Point mutations in an antibody Fv designed against a bacterial acylphosphatase

Target acylphosphatase sequence: MNDNGEKRKALRLHGRVQGVGFRWWAQRQGERLQLRGFVRNCPDGTVEIAFAGPAAGVDEMSRLLQDGPRTARVDRVESLPEPDSLPDSFRIGGP

Starting Fv sequence: VH: QVQLVQSGAEVKKPGASVKVSCKASGYTFTTHFIHWVRQAPGQGLEWMGYINPLSGDAKYNEKFKGKATMTSDTSASTAYMELSSLRSDDTAVYYCAREASPYKVYFAYWGQGTTVTVSS VL: DIVMTQSPSTLSASVGDRVTITCKASQSFDLVLAWYQQKPGKAPKLLISDADILESGVPSRFSGSGSGTEFTLTISSLQPDDFATYFCQQANDLPLTFGQGTKLEIK

Predicted complex (target, then binder):
């Protein structure tokens, strides 16, 4: 948790995570949980996601990302360093 | 039980505006997005966009940007959609709809629809 | 935008018939598709989510299947209550898009 009470995470998701509505699902969860950040498909078939916001929202998003939407199969969640910046809203696409 | 109740039918002239309401009950209003879907006479369904009642932010299908404005009033548990500069081809039934759950993206709950008729 | 194309546009069938409605997507995706039933003058009713999951209270004669670019709704034994218009809807990307609908008429 940083000085303003905002918690942050960046993750790479492995599995059947592309072409299954993951990014729209994630954007909806991010907006519902009052998070800012991004979600994107990576060329290697993984999904990269980074988000910041209220600690309870970040913790809930982290829990949801263990499974993703019902249509996905998340095999492994890899921690990443935070990107240099995060958007002011939650969006699909890179920083 | 979740219920969405919409305002009544409207008859408008071209160039006018209309504001359709969607009053939600049976759940905490700010926990789910409210989507708007239109259906022109004898036609299919078109997704127009949604409002996040918690933040007040809306997202629009590009086709309806500039035509529709989506808002909400959390104290009244009510979502609104305003259509501006009405034309005859805006004649349709307009539905509000809520997702099945925060985790399930499909529309399980629908308002009864509001018929907007635009005629000279 | 993902374009959803339904076939047929109109289908006439008798009580007891097995009917199949097809939805084709302009882009490939898995599972993130719903089917709705709409009766005249009424709002749509969600029948099937995630391509093959029956919603609570939906009769077991309804089933969904498909993946990639082709999805189907099947009614195994048509009942009088089933005449309606049916729509598919993709939820892979925004804008959310529906098929143009299939009107199922009972002979």
């Amino acid at each position: 948790m940083n000085d303003n009470g905002e918690k942050r995470k960046a993750l790479r998701l492995h599995g059947r995570v592309q072409g299954v509505g993951f990014r729209w699902w994630a954007q909806r969860q991010g907006e519902r949980l009052q998070l800012r950040g991004f979600v994107r498909n990576c060329p290697d078939g993984t999904v990269e996601i980074a988000f910041a916001g209220p600690a309870a929202g970040v913790d809930e998003m982290s829990r949801l990302l263990q499974d993703g939407p019902r249509t996905a199969r998340v095999d492994r969640v890899e921690s990443l360093p935070e990107p240099d910046s995060l958007p002011d809203s939650f969006r699909i696409g890179g920083p | 039980q979740v219920q969405l109740v919409q305002s009544g039918a409207e008859v408008k002239k071209p160039g006018a505006s209309v504001k359709v309401s969607c009053k939600a009950s049976g759940y905490t209003f700010t926990t789910h997005f409210i989507h708007w879907v239109r259906q022109a006479p004898g036609q299919g369904l078109e997704w127009m966009g949604y409002i996040n009642p918690l933040s007040g932010d809306a997202k629009y299908n590009e086709k309806f940007k500039g035509k529709a404005t989506m808002t909400s009033d959390t104290s009244a548990s009510t979502a609104y959609m305003e259509l501006s500069s009405l034309r005859s081809d805006d004649t349709a039934v307009y539905y509000c709809a809520r997702e099945a759950s925060p985790y399930k993206v499909y529309f399980a709950y629908w308002g009864q629809g509001t018929t907007v008729t635009v005629s000279s | 935008d993902i374009v959803m194309t339904q076939s047929p546009s109109t289908l006439s069938a008798s009580v007891g018939d097995r009917v199949t409605i097809t939805c084709k997507a302009s882009q490939s995706f898995d599972l993130v598709l719903a089917w709705y039933q709409q009766k005249p003058g009424k709002a749509p009713k969600l029948l099937i989510s995630d391509a093959d999951i029956l919603e609570s209270g939906v009769p077991s004669r309804f089933s969904g299947s498909g993946s990639g670019t082709e999805f189907t709704l099947t009614i195994s034994s048509l009942q009088p209550d089933d005449f309606a218009t049916y729509f598919c809807q993709q939820a892979n990307d925004l804008p959310l898009t529906f098929g143009q609908g299939t009107k199922l008429e009972i002979k």

The site comprises a target helix running from Arg23 to Arg32, nearby Leu64, and loop residues Gly19 to Gly21, Gln34, Arg70 and Thr71. The heavy chain mainly faces the helix, while the light chain covers most of the loop residues, Arg23 and Trp24. Antibody residues are marked heavy or light and numbered sequentially along each chain; unmarked residues belong to the target. All structures and binding effects here are computed predictions, with no experiment behind them. Each variant adds one mutation to the incumbent, the best design so far, and is compared with it.

Light Ala91 to Tyr, in CDR-L3, has a positive predicted effect and becomes the incumbent. Both side chains only graze Gly21 and Trp24, so the benefit may be indirect. Heavy Val105 gains contact with Trp24 and light Phe29 with Gly19. Meanwhile, heavy Leu54 leaves Gln34, and heavy Pro102 loses its Arg32 contact and its backbone hydrogen bond to Arg28.

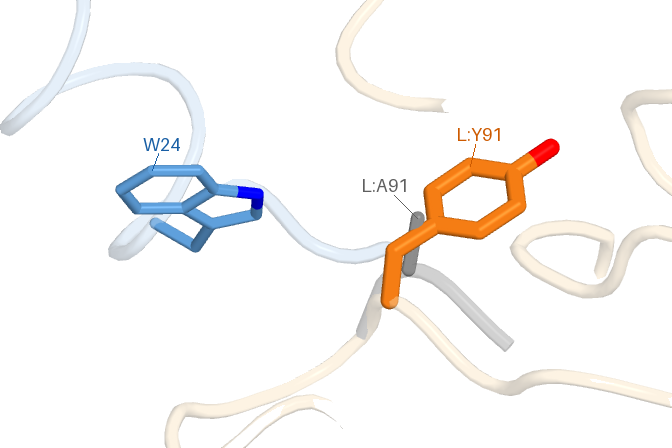
Light Ala91 to Tyr near target Trp24, with the old side chain gray, the new one orange and the target blue. Each close-up shows one of several predicted models, with close polar atoms joined by dashes; the discussion ignores those that don't recur across predictions.

For light Asn92 to Tyr, also in CDR-L3, the predicted effect is negative. The asparagine touches Gly19 and hydrogen-bonds to the backbone of Val20 and Gly21. Tyrosine lies against all three without those bonds, suggesting that a small amide better suits this exposed backbone. Contacts also shift elsewhere, with heavy Tyr103 gaining a hydrogen bond to Glu60 and heavy His35 leaving Trp24.

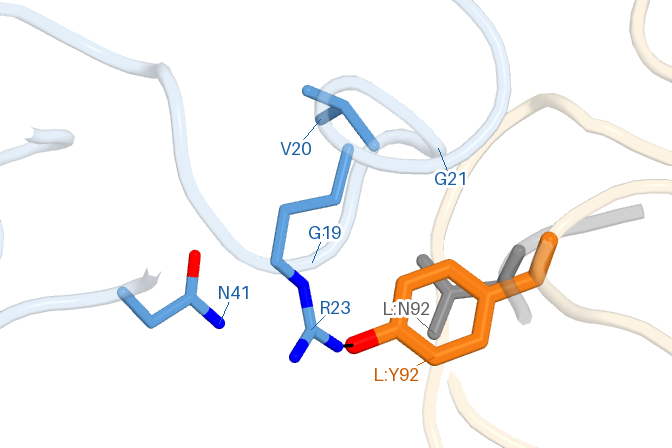
Light Asn92 to Tyr, with target Gly19, Val20, Gly21, Arg23 and Asn41.

Heavy Tyr50 to Phe, in CDR-H2, has a strongly negative predicted effect. The tyrosine rests against Trp24 and Glu31 and hydrogen-bonds to Gln27 and Glu31. The variant cannot be placed reliably on the target, so its contacts are unknown. Since phenylalanine lacks only the hydroxyl, that group's hydrogen bonds probably matter greatly.

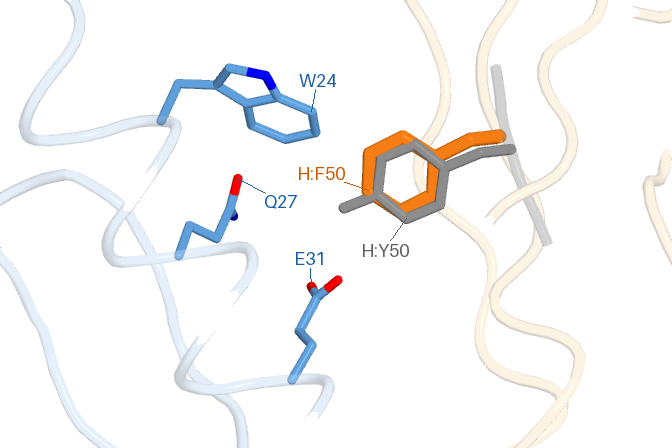
Heavy Tyr50 to Phe, with target Trp24, Gln27 and Glu31.

Mutating heavy Tyr103 to Leu, in CDR-H3, gives a positive predicted effect and a new incumbent. Tyrosine spans Gln29, Arg32 and Leu64, whereas leucine keeps only the hydrophobic contact with Leu64. Heavy Pro102 regains Arg32, although light Asp50 loses its packing against Arg70. The smaller side chain may let the loop settle more comfortably beside the helix.

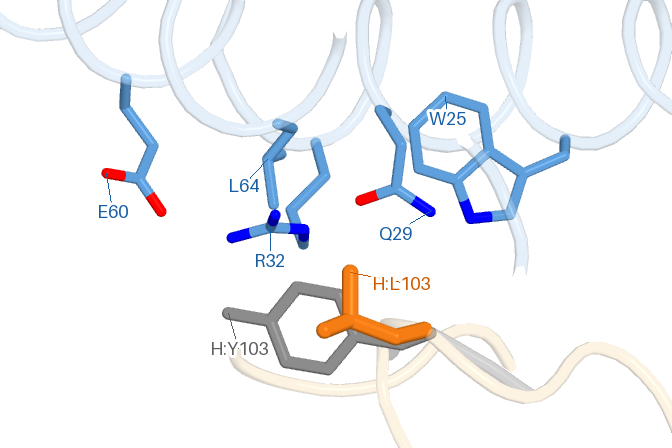
Heavy Tyr103 to Leu among target Trp25, Gln29, Arg32, Glu60 and Leu64.

The predicted effect of heavy Val105 to Lys, in the same loop, is strongly negative. Valine sits against Trp24 and Arg28, while the lysine variant yields no trustworthy arrangement of the complex. A long, positively charged side chain plausibly crowds this spot and repels Arg28.

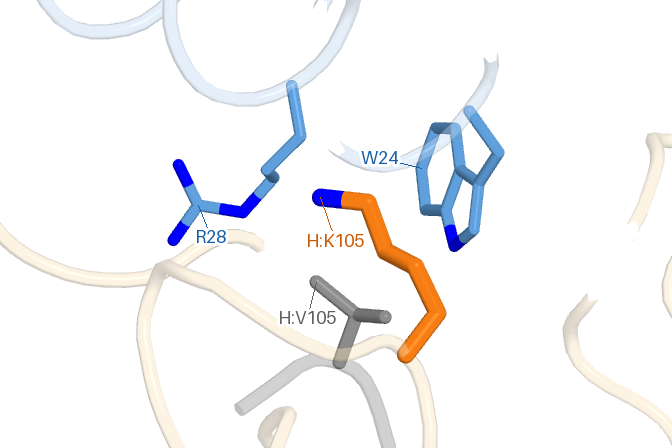
Heavy Val105 to Lys, overlaid on the earlier design's pose, with target Trp24 and Arg28.

Light Leu94 to Gly, in CDR-L3, is positive in its predicted effect and is carried forward. Leucine leans on Trp24, which glycine scarcely reaches. Heavy Trp47, a framework residue, now meets Trp24 and heavy Tyr50 meets Arg28, while heavy His35 and heavy Glu99 lose their respective packing against those residues. Removing the side chain may give Trp24 room to settle against the heavy chain.

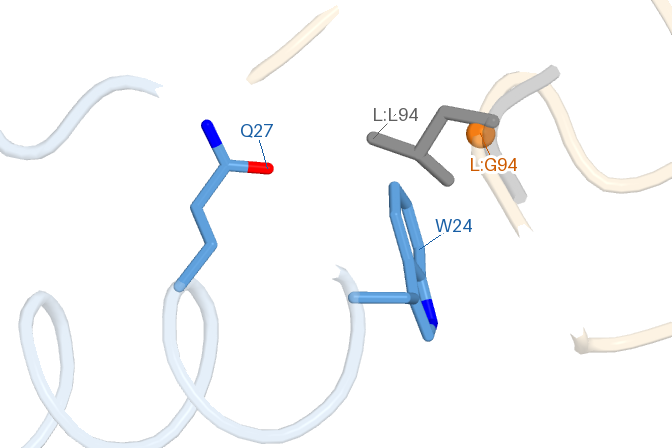
Light Leu94 to Gly near target Trp24 and Gln27.

With light Phe29 to Tyr, in CDR-L1, the predicted effect is neutral, and the incumbent stays. A glancing contact with Gly19 becomes a fuller one, but this brings no evident advantage.

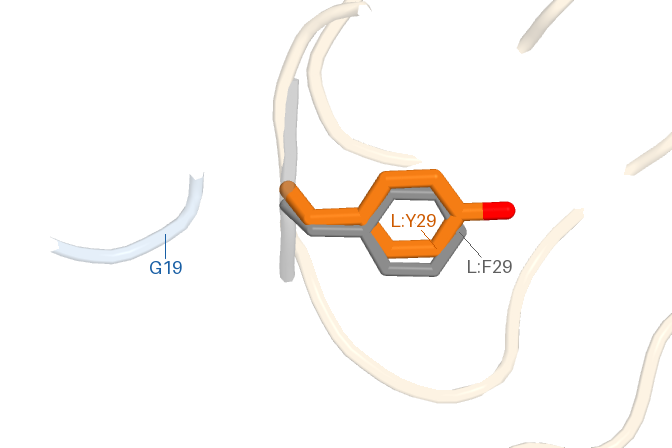
Light Phe29 to Tyr beside target Gly19.

Heavy Leu103 to Phe produces a strongly negative predicted effect. Phenylalanine keeps the Leu64 contact and reaches Gln29 and Arg32, as tyrosine does. Both aromatic residues thus touch more of the target than leucine yet fare worse. This suggests that the rigid ring fits poorly here, although the contacts do not explain the size of the penalty.

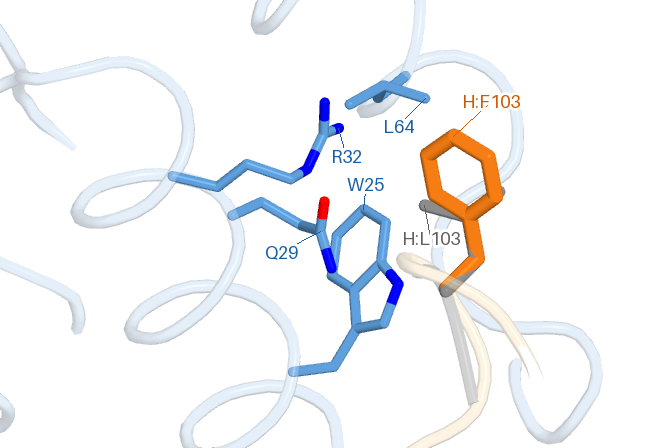
Heavy Leu103 to Phe among target Trp25, Gln29, Arg32 and Leu64.

For light Asp50 to Leu, in CDR-L2, the predicted effect is strongly negative. Aspartate forms a salt bridge with Arg70 and touches Thr71. Leucine merely lies against Arg70, and light Ile53 loses its own contact with that arginine. The missing charge pair is the likely cause.

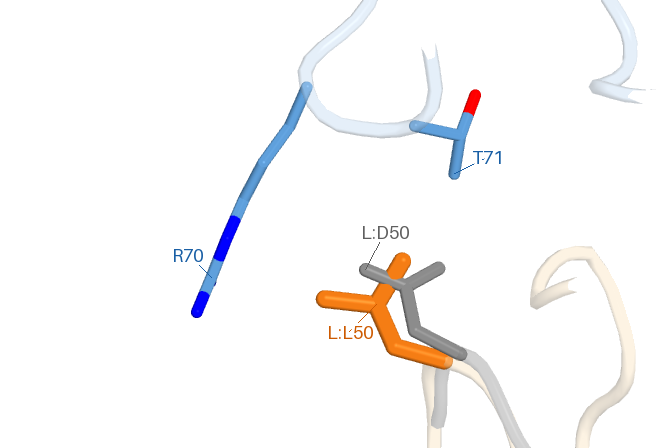
Light Asp50 to Leu, with target Arg70 and Thr71.

Light Asp93 to Glu, in CDR-L3, has a positive predicted effect, and this variant replaces the incumbent. In the preceding incumbent, aspartate only brushes target Arg23, Trp24 and Ile92, although it pairs with Arg23 in the starting design. Glutamate restores that salt bridge, probably because its extra methylene lets the charge reach more easily. The backbone of heavy Leu103 also gains a hydrogen bond to Trp25.

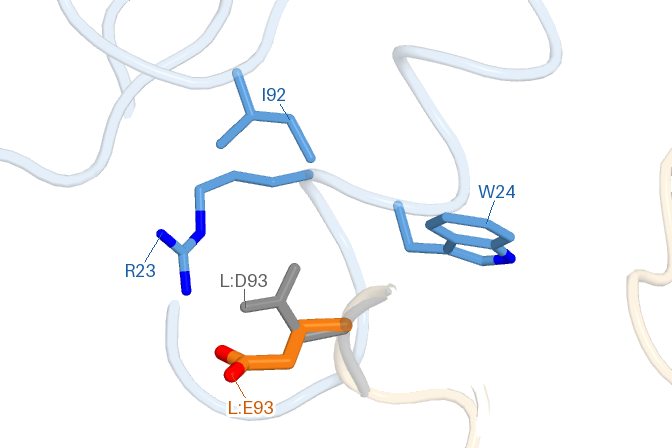
Light Asp93 to Glu, with target Arg23, Trp24 and Ile92.

Changing light Leu96 to Gly, further along CDR-L3, has a negative predicted effect. Leucine supports Trp24, whereas glycine makes no lasting target contact, and the salt bridge from light Glu93 to Arg23 disappears. Unlike at light position 94, no new contact compensates, and the added flexibility may unsettle the loop.

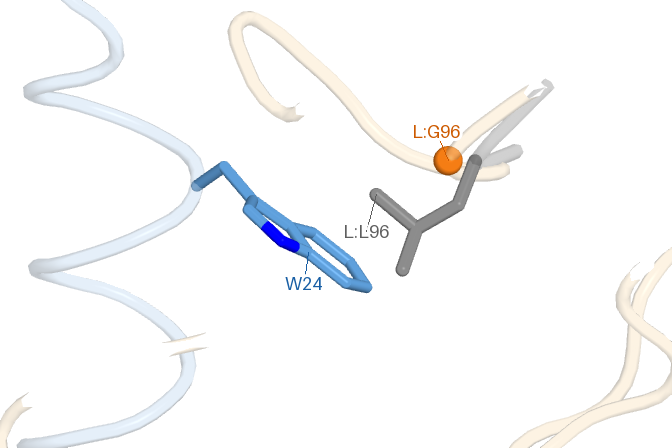
Light Leu96 to Gly near target Trp24.

The predicted effect of light Tyr91 to Leu is strongly negative. Either residue makes only marginal contact with Gly21 and Trp24, and light Asp50 loses its contact with Thr71, so the interface offers little explanation. Tyrosine outranks both alanine and leucine here, perhaps because it braces the surrounding antibody loops.

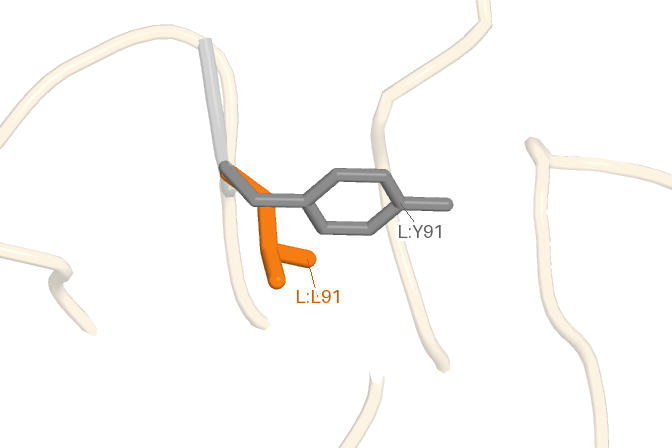
Light Tyr91 to Leu, with no target residue near enough to be drawn.

Light Ile53 to Trp, in CDR-L2, is neutral in its predicted effect and is not retained. Both side chains rest against Arg70, and the larger ring appears to add nothing to that contact.

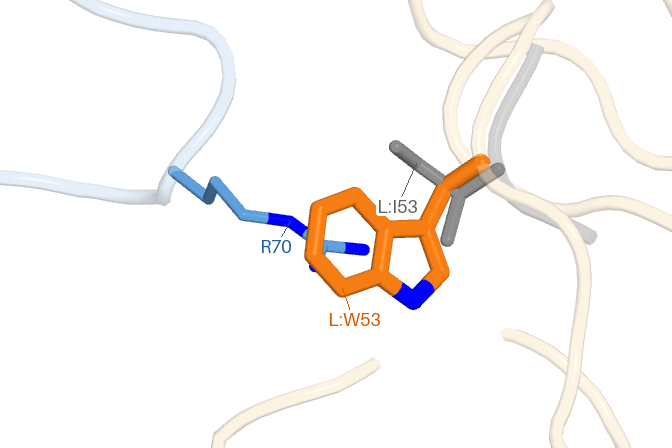
Light Ile53 to Trp beside target Arg70.

For light Leu31 to Ala, in CDR-L1, the predicted effect is neutral, leaving the incumbent in place. Alanine touches Thr71 as leucine does, which suggests that the outer part of the leucine is dispensable.

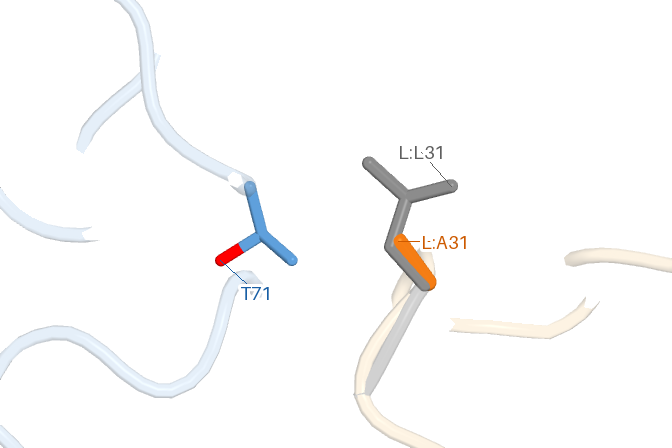
Light Leu31 to Ala beside target Thr71.

Heavy Phe33 to Gln, in CDR-H1, carries a strongly negative predicted effect. The ring lies across Arg28, Glu31 and Arg32, whereas glutamine offers only a hydrogen bond to Arg28. The backbone bond from heavy Leu103 to Trp25 is also lost. These charged target residues have nonpolar stems, which a flat aromatic face probably covers better than a flexible amide.

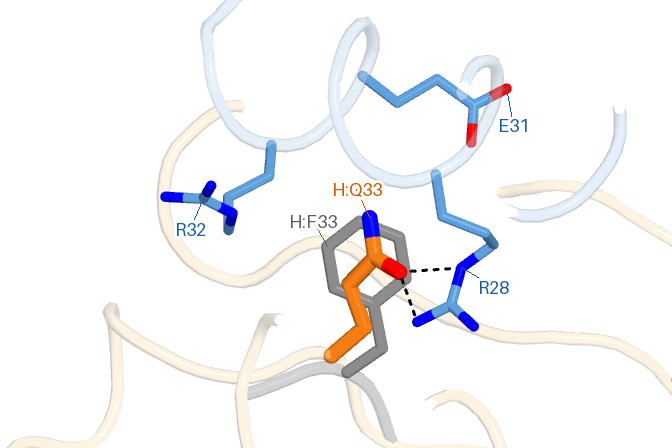
Heavy Phe33 to Gln, with target Arg28, Glu31 and Arg32.

The best design overall combines heavy Tyr103 to Leu with light Ala91 to Tyr, light Asp93 to Glu and light Leu94 to Gly. Relative to the start, their joint predicted effect is strongly positive, and the interface is modelled with confidence.

Final Fv sequence: VH: QVQLVQSGAEVKKPGASVKVSCKASGYTFTTHFIHWVRQAPGQGLEWMGYINPLSGDAKYNEKFKGKATMTSDTSASTAYMELSSLRSDDTAVYYCAREASPLKVYFAYWGQGTTVTVSS VL: DIVMTQSPSTLSASVGDRVTITCKASQSFDLVLAWYQQKPGKAPKLLISDADILESGVPSRFSGSGSGTEFTLTISSLQPDDFATYFCQQYNEGPLTFGQGTKLEIK

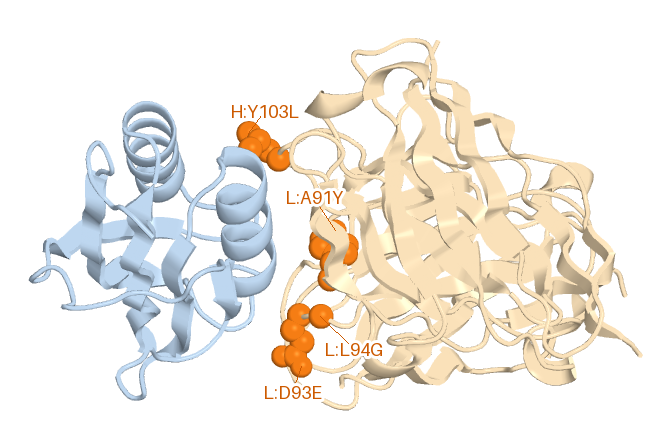
The whole final complex, with the target pale blue, the antibody pale orange and the side chains that differ from the start as orange spheres.

Along the target helix, the predictions favor an aromatic ring at heavy 33, a tyrosine with its hydroxyl at heavy 50, and aliphatic side chains at heavy 103 and heavy 105. Trp24 is enclosed by heavy Trp47, heavy Tyr50, heavy Val105 and light Leu96, with glycine preferred to leucine at light 94. Tyrosine is favored at light 91 despite its slight contact.

Around this core, the favored design pairs acids with the target's arginines: light Asp50 with Arg70, light Glu93 with Arg23, and heavy Glu99, which is not varied, with Arg28. Light Asn92 supplies a small amide for the Gly21 backbone. Light positions 29, 31 and 53 each tolerate the one mutation examined. The predictions argue against aromatic rings at heavy 103, lysine at heavy 105, giving up the nonpolar side chains at heavy 33 or light 96, and trading the polar bonds of heavy 50, light 50 or light 92 for packing alone.